# A minibinder for a basic surface on an archaeal phosphatase

An arginine in a surface loop marked the site studied here, with a tyrosine, a methionine and several more basic residues around it. The target was a low molecular weight phosphatase family protein from a Candidatus Aenigmatarchaeota archaeon, and the binder was a helical protein of 92 residues. All structures and effects on binding were computed, not measured.

Target sequence: MKKKTILFVCRGNRFRSRIAEEIFNKNAPKDFVARSAGIQYQRYNDRATPIVLRELDIKMNMRKPQKVTKQMLDKASRIIVFPGVSISKNADFWSVKDCHAGDISCIRKGRKQIEKHVKKLLTEIKP

Starting binder sequence: MSEEKRKKLEELLYKLEMAYQYRNPEEGPYGEEEKEELKYMVEEDILPLIKEIIEKIEGVPKEELEEIYELAKDPENIDKALEKFRKLKKRA

Predicted structure:
Amino acid sequence: MKKKTILFVCRGNRFRSRIAEEIFNKNAPKDFVARSAGIQYQRYNDRATPIVLRELDIKMNMRKPQKVTKQMLDKASRIIVFPGVSISKNADFWSVKDCHAGDISCIRKGRKQIEKHVKKLLTEIKP
Amino acid sequence: MSEEKRKKLEELLYKLEMAYQYRNPEEGPYGEEEKEELKYMVEEDILPLIKEIIEKIEGVPKEELEEIYELAKDPENIDKALEKFRKLKKRA
């Protein structure tokens, strides 16, 4: 069975969308997978992102942030965006604010908000 | 140059660059949380990847990679490890 893709999009793919991807994929049903991207090019993950994920026992694969493409948008079964993102396709919205680079306290709070959103999403997509 | 070699060298470069940012943040602290994550990243990601490259990837300068490995063992030498790896990669 082909997996359905959930696409998380934030401004830079350094923090919010990447955390959502990782938390979702840790708990995802076998017929779903998450991916993430940003609307701006960014070279590096936020240095706090791996730290707050490891607090959840998630070892983040250190790969570059990626910019969202039309192919990603077209392929996704659901798209979820964060504040600061405008795209030309229908998307759900999660009101999790951005943080200054390396502000681990702010980023940890955002992660906790994302955990709640992902838990709700997982409940909605279970058969 | 094999696709596997190129991919592994780019992966190591990115990980060394991320490690450098913990040690040399443009903004914010180099405090205990950052130090612990840098140590974890070196031990669990960077050192094993260097060993994998030495053992499995054809056509790499093994002596130089061993030197980079020894530098990276000490997080205070991450700047030197990155600099040395950039020179190595430039010639590859």

Each mutant was built from the best design so far, called the parent sequence, and compared with it.

## Helices 1 and 2 against the target's loops

The E37H+M41S+R86L mutant was predicted to lose much of its affinity. In helix 2 of the parent sequence, E37 had formed a salt bridge with target R54 and rested against P50 and I51, while M41 lay on target M62. Binder R86, in helix 4, had been close to the like-charged target R43. The mutant could not be placed reliably. Any relief of repulsion was perhaps outweighed by giving up an acid and a hydrophobic side chain.

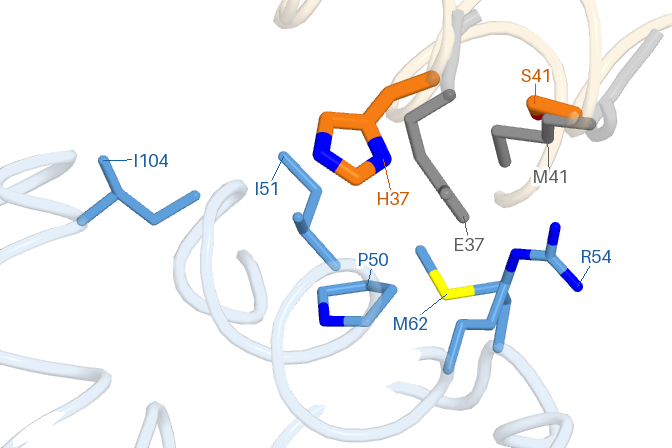
E37H and M41S overlaid on the parent pose near target P50, I51, R54 and M62, with old side chains gray, new ones orange and target residues blue. Throughout, dashed lines are the polar contacts of just the one model drawn; the text counts only contacts that most of the models share.

Set against the parent sequence, Y14N+G28Y+E34Q was a far weaker binder in the model. Binder Y14, in helix 1, had nestled among target Y44, M62, R63 and K64 and hydrogen-bonded to N45, including its backbone. Binder G28 had grazed target R47, and E34 had paired with its charge. No dependable pose emerged. Asparagine lacks the reach and surface of tyrosine, but the other mutations could also have contributed.

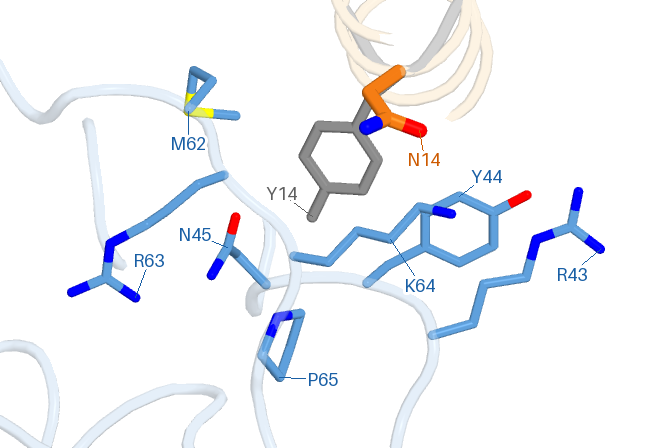
Y14N overlaid on the parent pose, with target Y44, N45, M62, R63 and K64.

With E34K alone, the parent sequence was expected to remain much the better binder. The helix 2 glutamate had formed a salt bridge with target R47, and the lysine mutant had no well-defined binding mode. Reversing the charge probably turned attraction into repulsion.

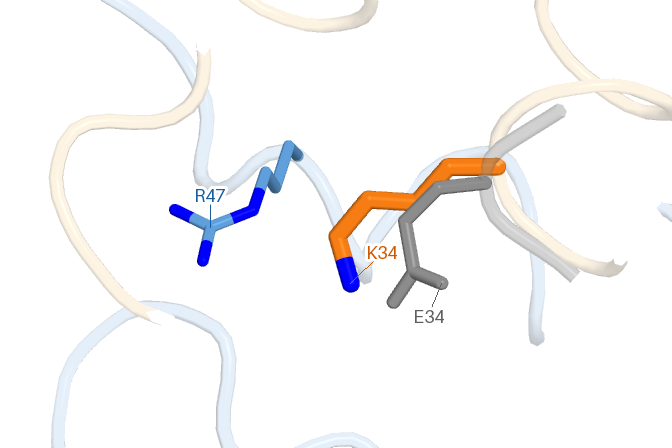
E34K beside target R47.

The M18R mutant suffered a large loss of predicted affinity. Binder M18 had reached from helix 1 to target Y44, N45 and M62, and with arginine there the model found no convincing complex. A charged group is costly to bury where methionine fitted, and likely more so on a surface that is already positive.

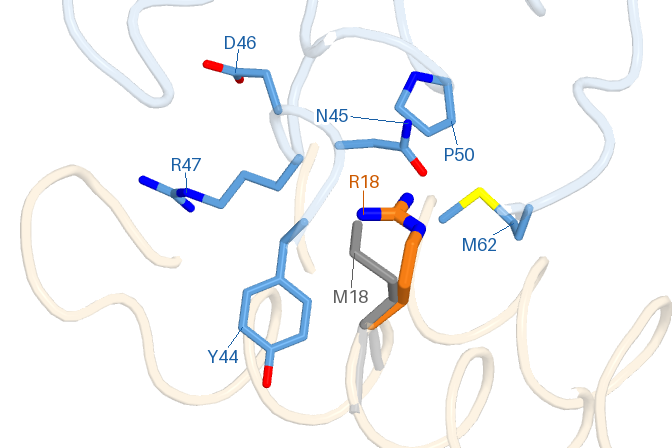
M18R overlaid on the parent pose, among target Y44, N45, R47 and M62.

P29M+E34R+E44Y was computed to bind far more weakly than the parent sequence. The backbone of binder P29, in the loop after helix 1, had hydrogen-bonded to target R47, and the backbone of binder E44 to target K59. The mutant's placement was uncertain. E34R repeated the charge reversal of E34K, which could have been enough, so little was learned about the other mutations.

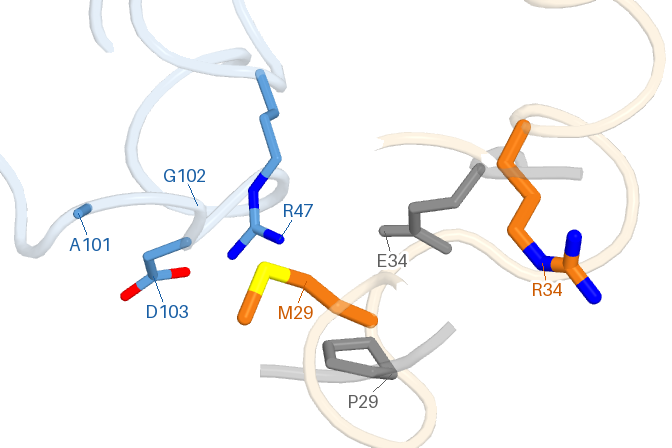
P29M and E34R, with target R47, A101, G102 and D103.

Introducing E17R+E33M left the parent sequence far ahead in predicted binding. Binder E17 had formed a salt bridge with target R43 and leaned on Y44. Binder E33, in helix 2, had paired with target R108, though it also lay near the acidic E55. No trustworthy pose was obtained. Removing both acids and adding another positive charge plausibly suited this basic surface poorly.

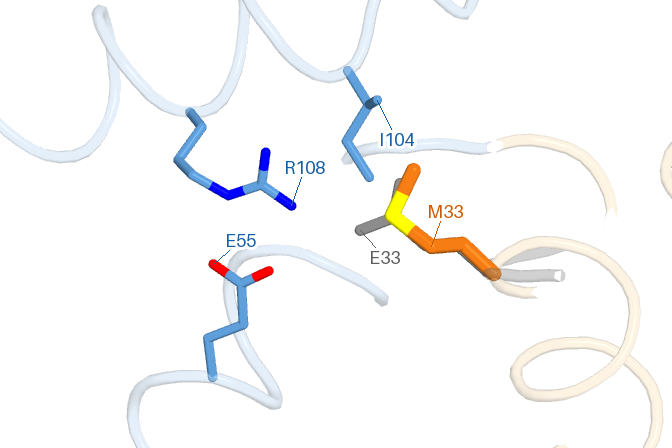
E33M overlaid on the parent pose, near target E55, I104 and R108.

## Positions away from the contact surface

The P61S+K89Y mutant gained predicted affinity. Neither binder position, 61 in a loop or 89 in helix 4, touched the target consistently before or after the change. The contacts therefore did not explain the gain, and neither mutation could be credited separately. Both were carried into the new parent sequence.

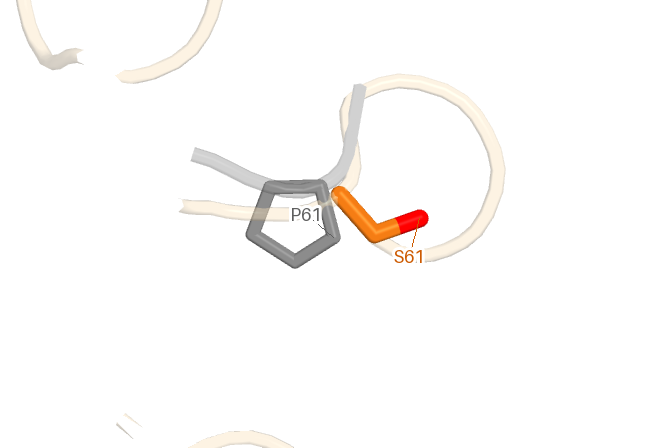
P61S, with no target residue close enough to be drawn.

## Helix 2 and the approach to target R47

Relative to this parent sequence, P29T+E33F+Y40H was modelled as a weaker binder. T29 only brushed target R47, without the backbone hydrogen bond that proline had made. F33 kept a contact with target I104 and added I51, but gave up the salt bridge to R108. H40 lay against target R54 much as the tyrosine had. The added hydrophobic contact apparently did not make up for the lost polar ones.

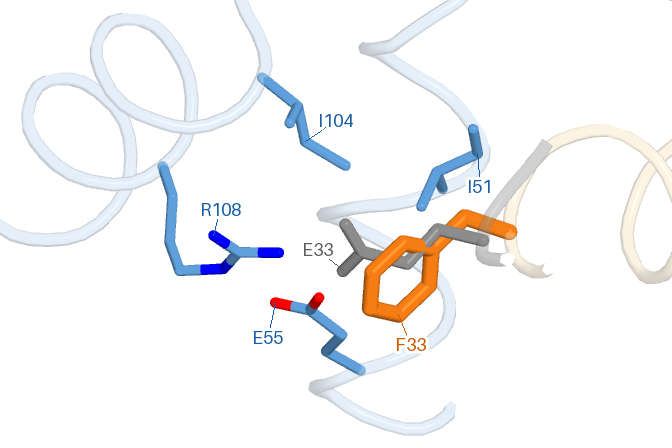
E33F among target I51, E55, I104 and R108.

With D45P, the parent sequence was predicted to stay far superior. Binder D45 had formed a salt bridge with target K59, whereas the proline made no lasting contact. Further along helix 2, E33 came off target I104 and E34 lost its salt bridge to R47. Proline cannot donate a helical backbone hydrogen bond, and these distant losses suggested that it had disturbed the helix or its seating.

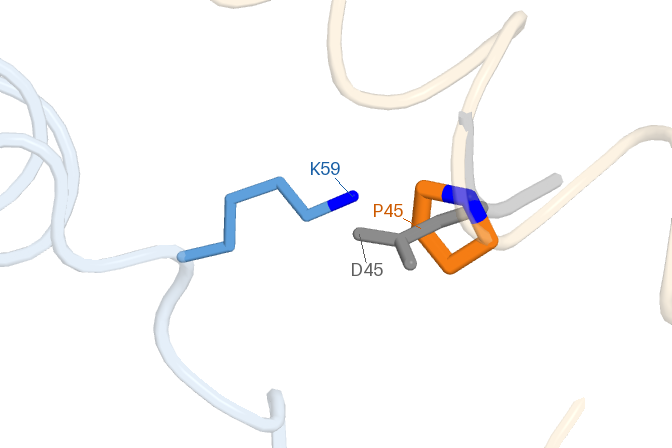
D45P near target K59.

The E17Q+P29N+Y40S mutant lost a great deal of computed affinity and had no reliable pose. Binder E17 had been pairing with target R43 while also packing against and hydrogen-bonding to Y44. Glutamine removed its charge, asparagine loosened the loop that met target R47, at least in principle, and serine removed the ring that had covered target R54. Any of these could have mattered.

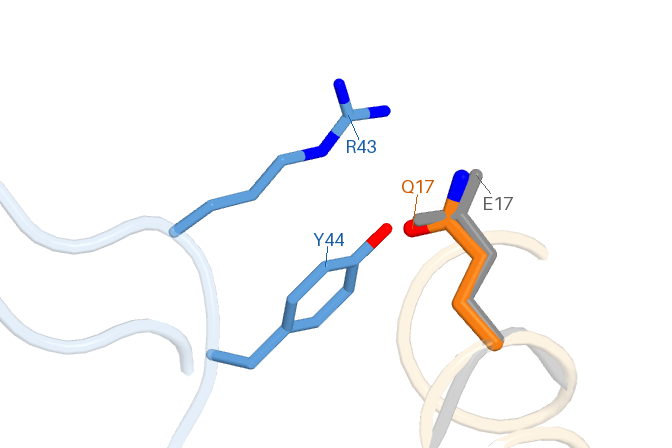
E17Q overlaid on the parent pose, beside target R43 and Y44.

M41L was a stronger binder than the parent sequence in the prediction. The leucine touched target M62 more lightly than the methionine had, while binder E33 picked up a contact with target I51. Leucine is similarly hydrophobic but less flexible, and may have let helix 2 settle better, although the local contact did not explain the gain. M41L was kept.

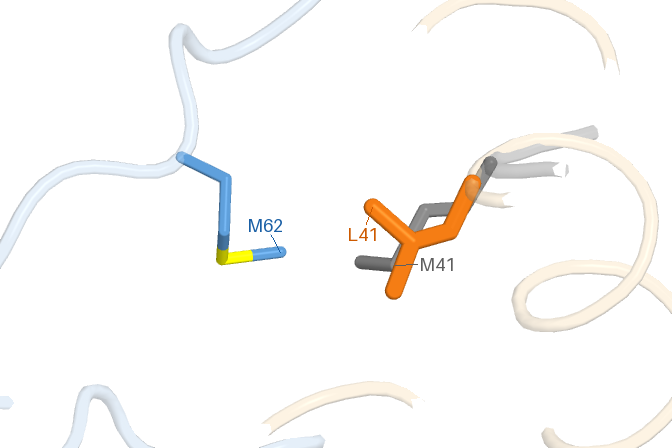
M41L beside target M62.

Against Y22D+P29D+Y40H, the updated parent sequence was expected to bind far better. Binder Y22, in helix 1, had stacked against target R47 and hydrogen-bonded to its backbone. Binder P29 had also engaged R47, and Y40 had covered target R54. The model could not settle on a pose. Extra acids near an arginine might look attractive, but here they apparently could not replace an aromatic ring and a rigid proline.

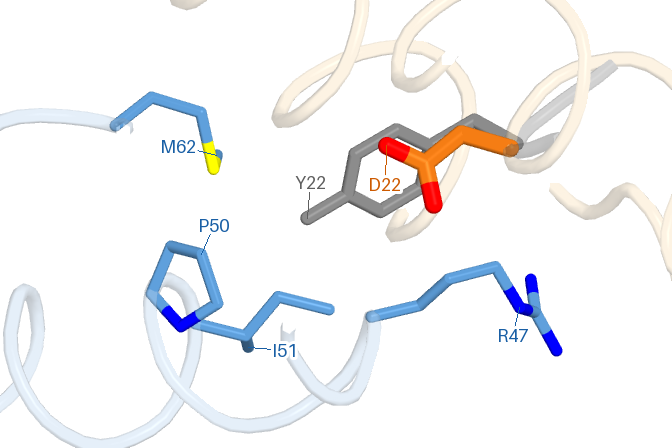
Y22D overlaid on the parent pose, near target R47, P50, I51 and M62.

The E11D+Y22F+D45S mutant improved in predicted affinity. F22 stayed against target R47, now hydrogen-bonding to it through the binder's backbone, and also reached target M62. D11, in helix 1, brushed M62 where glutamate had made no steady contact. Binder K15 traded its packing on M62 for hydrogen bonds to target N61 and the M62 backbone. The backbone of binder Q21 also engaged R47, while E17 lost its hydrogen bond to target Y44.

No single mutation could be credited, but neither the Y22 hydroxyl nor the D45 salt bridge was indispensable. Serine gave up the pairing with target K59 just as proline had, which pointed to backbone disruption as the likelier problem with D45P. All three mutations entered the parent sequence.

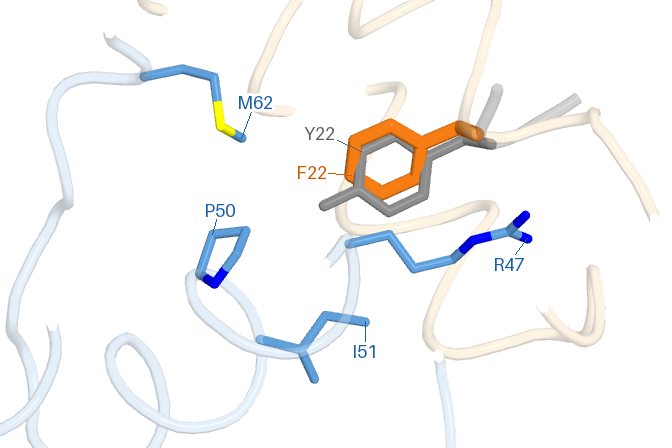
Y22F with target R47, P50, I51 and M62.

## The connecting loop and its flanking helices

Compared with that parent sequence, E27D+G28F+E33I was computed to be a much weaker binder. Binder E27 had by now been forming a salt bridge with target R14, but the shorter aspartate merely skimmed A101. F28 lay on target R47 in place of glycine's backbone hydrogen bond. I33 kept target I51 but lost I104 and R108. Binder F22 gained contacts with target P50 and I51 while losing its hydrogen bond to R47, and K15 and M18 lost their links to target N61 and N45, respectively. Again, new packing seemed a poor exchange for polar contacts.

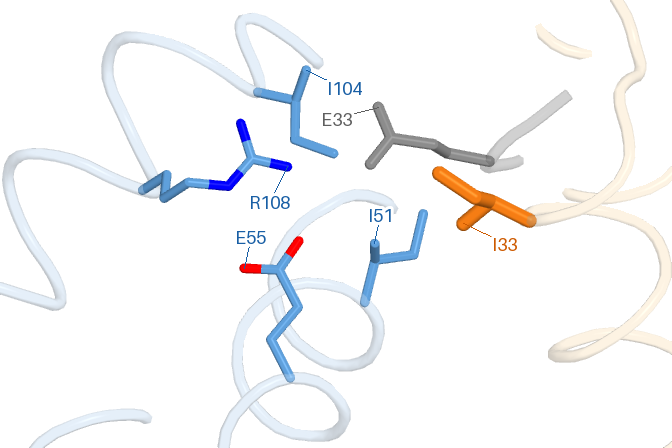
E33I among target I51, E55, I104 and R108.

K15F+E17D+L41V left the parent sequence well in front, with a large drop in predicted binding and no credible pose. Phenylalanine could not supply the side-chain hydrogen bonding of binder K15, which had engaged target N61 and M62. Aspartate kept the charge at position 17 but may have fallen short of target R43. Valine is smaller and less suited to a helix than L41, which by then packed on target M62. These effects could not be separated.

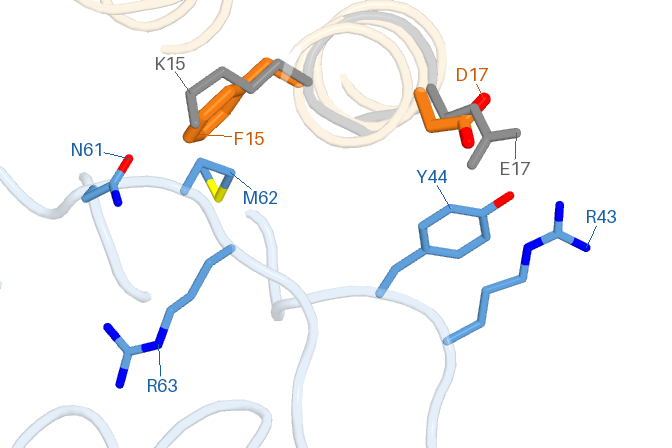
K15F and E17D overlaid on the parent pose, with target R43, Y44, N61 and M62.

The E27K+E33Q+L41A mutant lost affinity in the model. K27 gave up the salt bridge to target R14 and only grazed R47. Q33 replaced repulsion from target E55 with a hydrogen bond and stayed on I51, but lost R108 and I104. A41 still touched target M62. In helix 1, a few new contacts came alongside lost hydrogen bonds from binder Y14 to the target N45 backbone and from K15 to N61. Easing the repulsion from E55 did not appear to offset these losses.

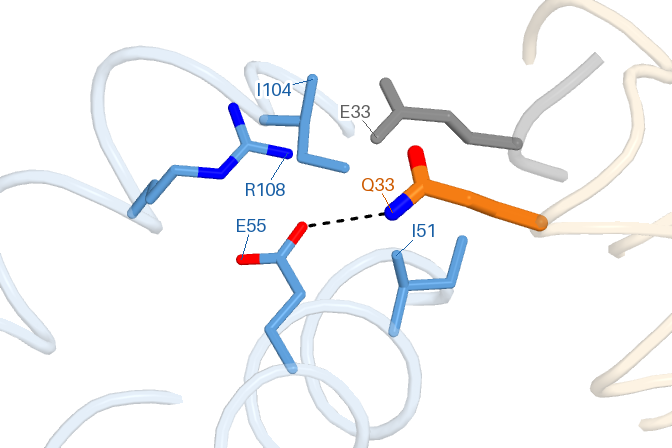
E33Q with target I51, E55, I104 and R108.

Y14D was predicted to bind far more weakly than the parent sequence. The aspartate still touched target M62 and R63, and both it and binder E17 formed salt bridges with target K64. However, position 14 lost its contact with target Y44 and its hydrogen bonding to N45. Binder M18 shifted from Y44 toward R47, and the K15 hydrogen bonds disappeared. The tyrosine probably positioned helix 1 in a way that new charge pairs could not, consistent with the earlier mutant containing Y14N.

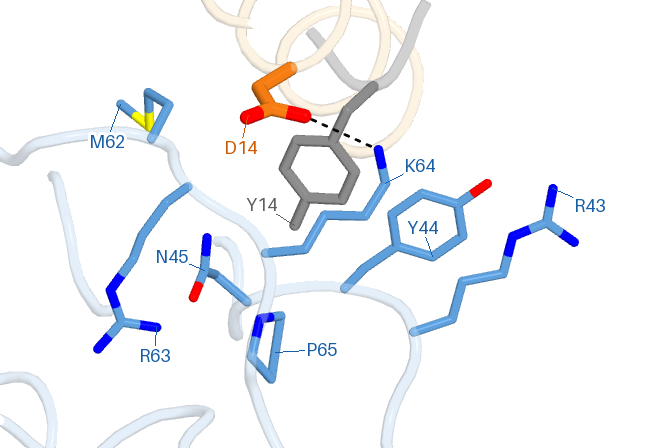
Y14D among target Y44, N45, M62, R63 and K64.

## What the target asked of a binder

The best design was E11D+Y22F+M41L+D45S+P61S+K89Y. It had a confidently modelled interface and was predicted to bind far better than the starting sequence.

Final binder sequence: MSEEKRKKLEDLLYKLEMAYQFRNPEEGPYGEEEKEELKYLVEESILPLIKEIIEKIEGVSKEELEEIYELAKDPENIDKALEKFRKLYKRA

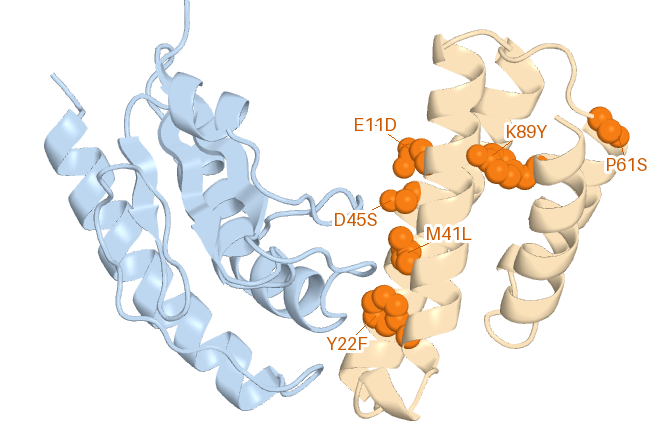
The final complex, with the target pale blue, the binder pale orange and the side chains that differ from the start as orange spheres.

The predictions favored a core of large, uncharged side chains around target Y44, N45, R47 and M62: tyrosine at binder position 14, methionine at 18, an aromatic ring at 22 and leucine at 41. Single mutations supported 14, 18 and 41 most directly. Binder K15 added hydrogen bonds at the edge.

Around this core, the predictions favored binder glutamates facing target arginines: E17 with R43, E27 with R14, E33 with R108, and E37 and E44 with R54, which binder Y40 also covered. Binder E34 stayed against target R47, though as a packing contact in the final model. The binder's backbone from Q21 to P29 also held R47, arguing for keeping G28 and P29. Most of these outer positions were changed only in combination, so their individual importance remained uncertain.

The clearest things to avoid, by these predictions, were positive charge at binder positions 18 and 34, proline at 45, and giving up the ring at 14, even for an acid that made a new salt bridge.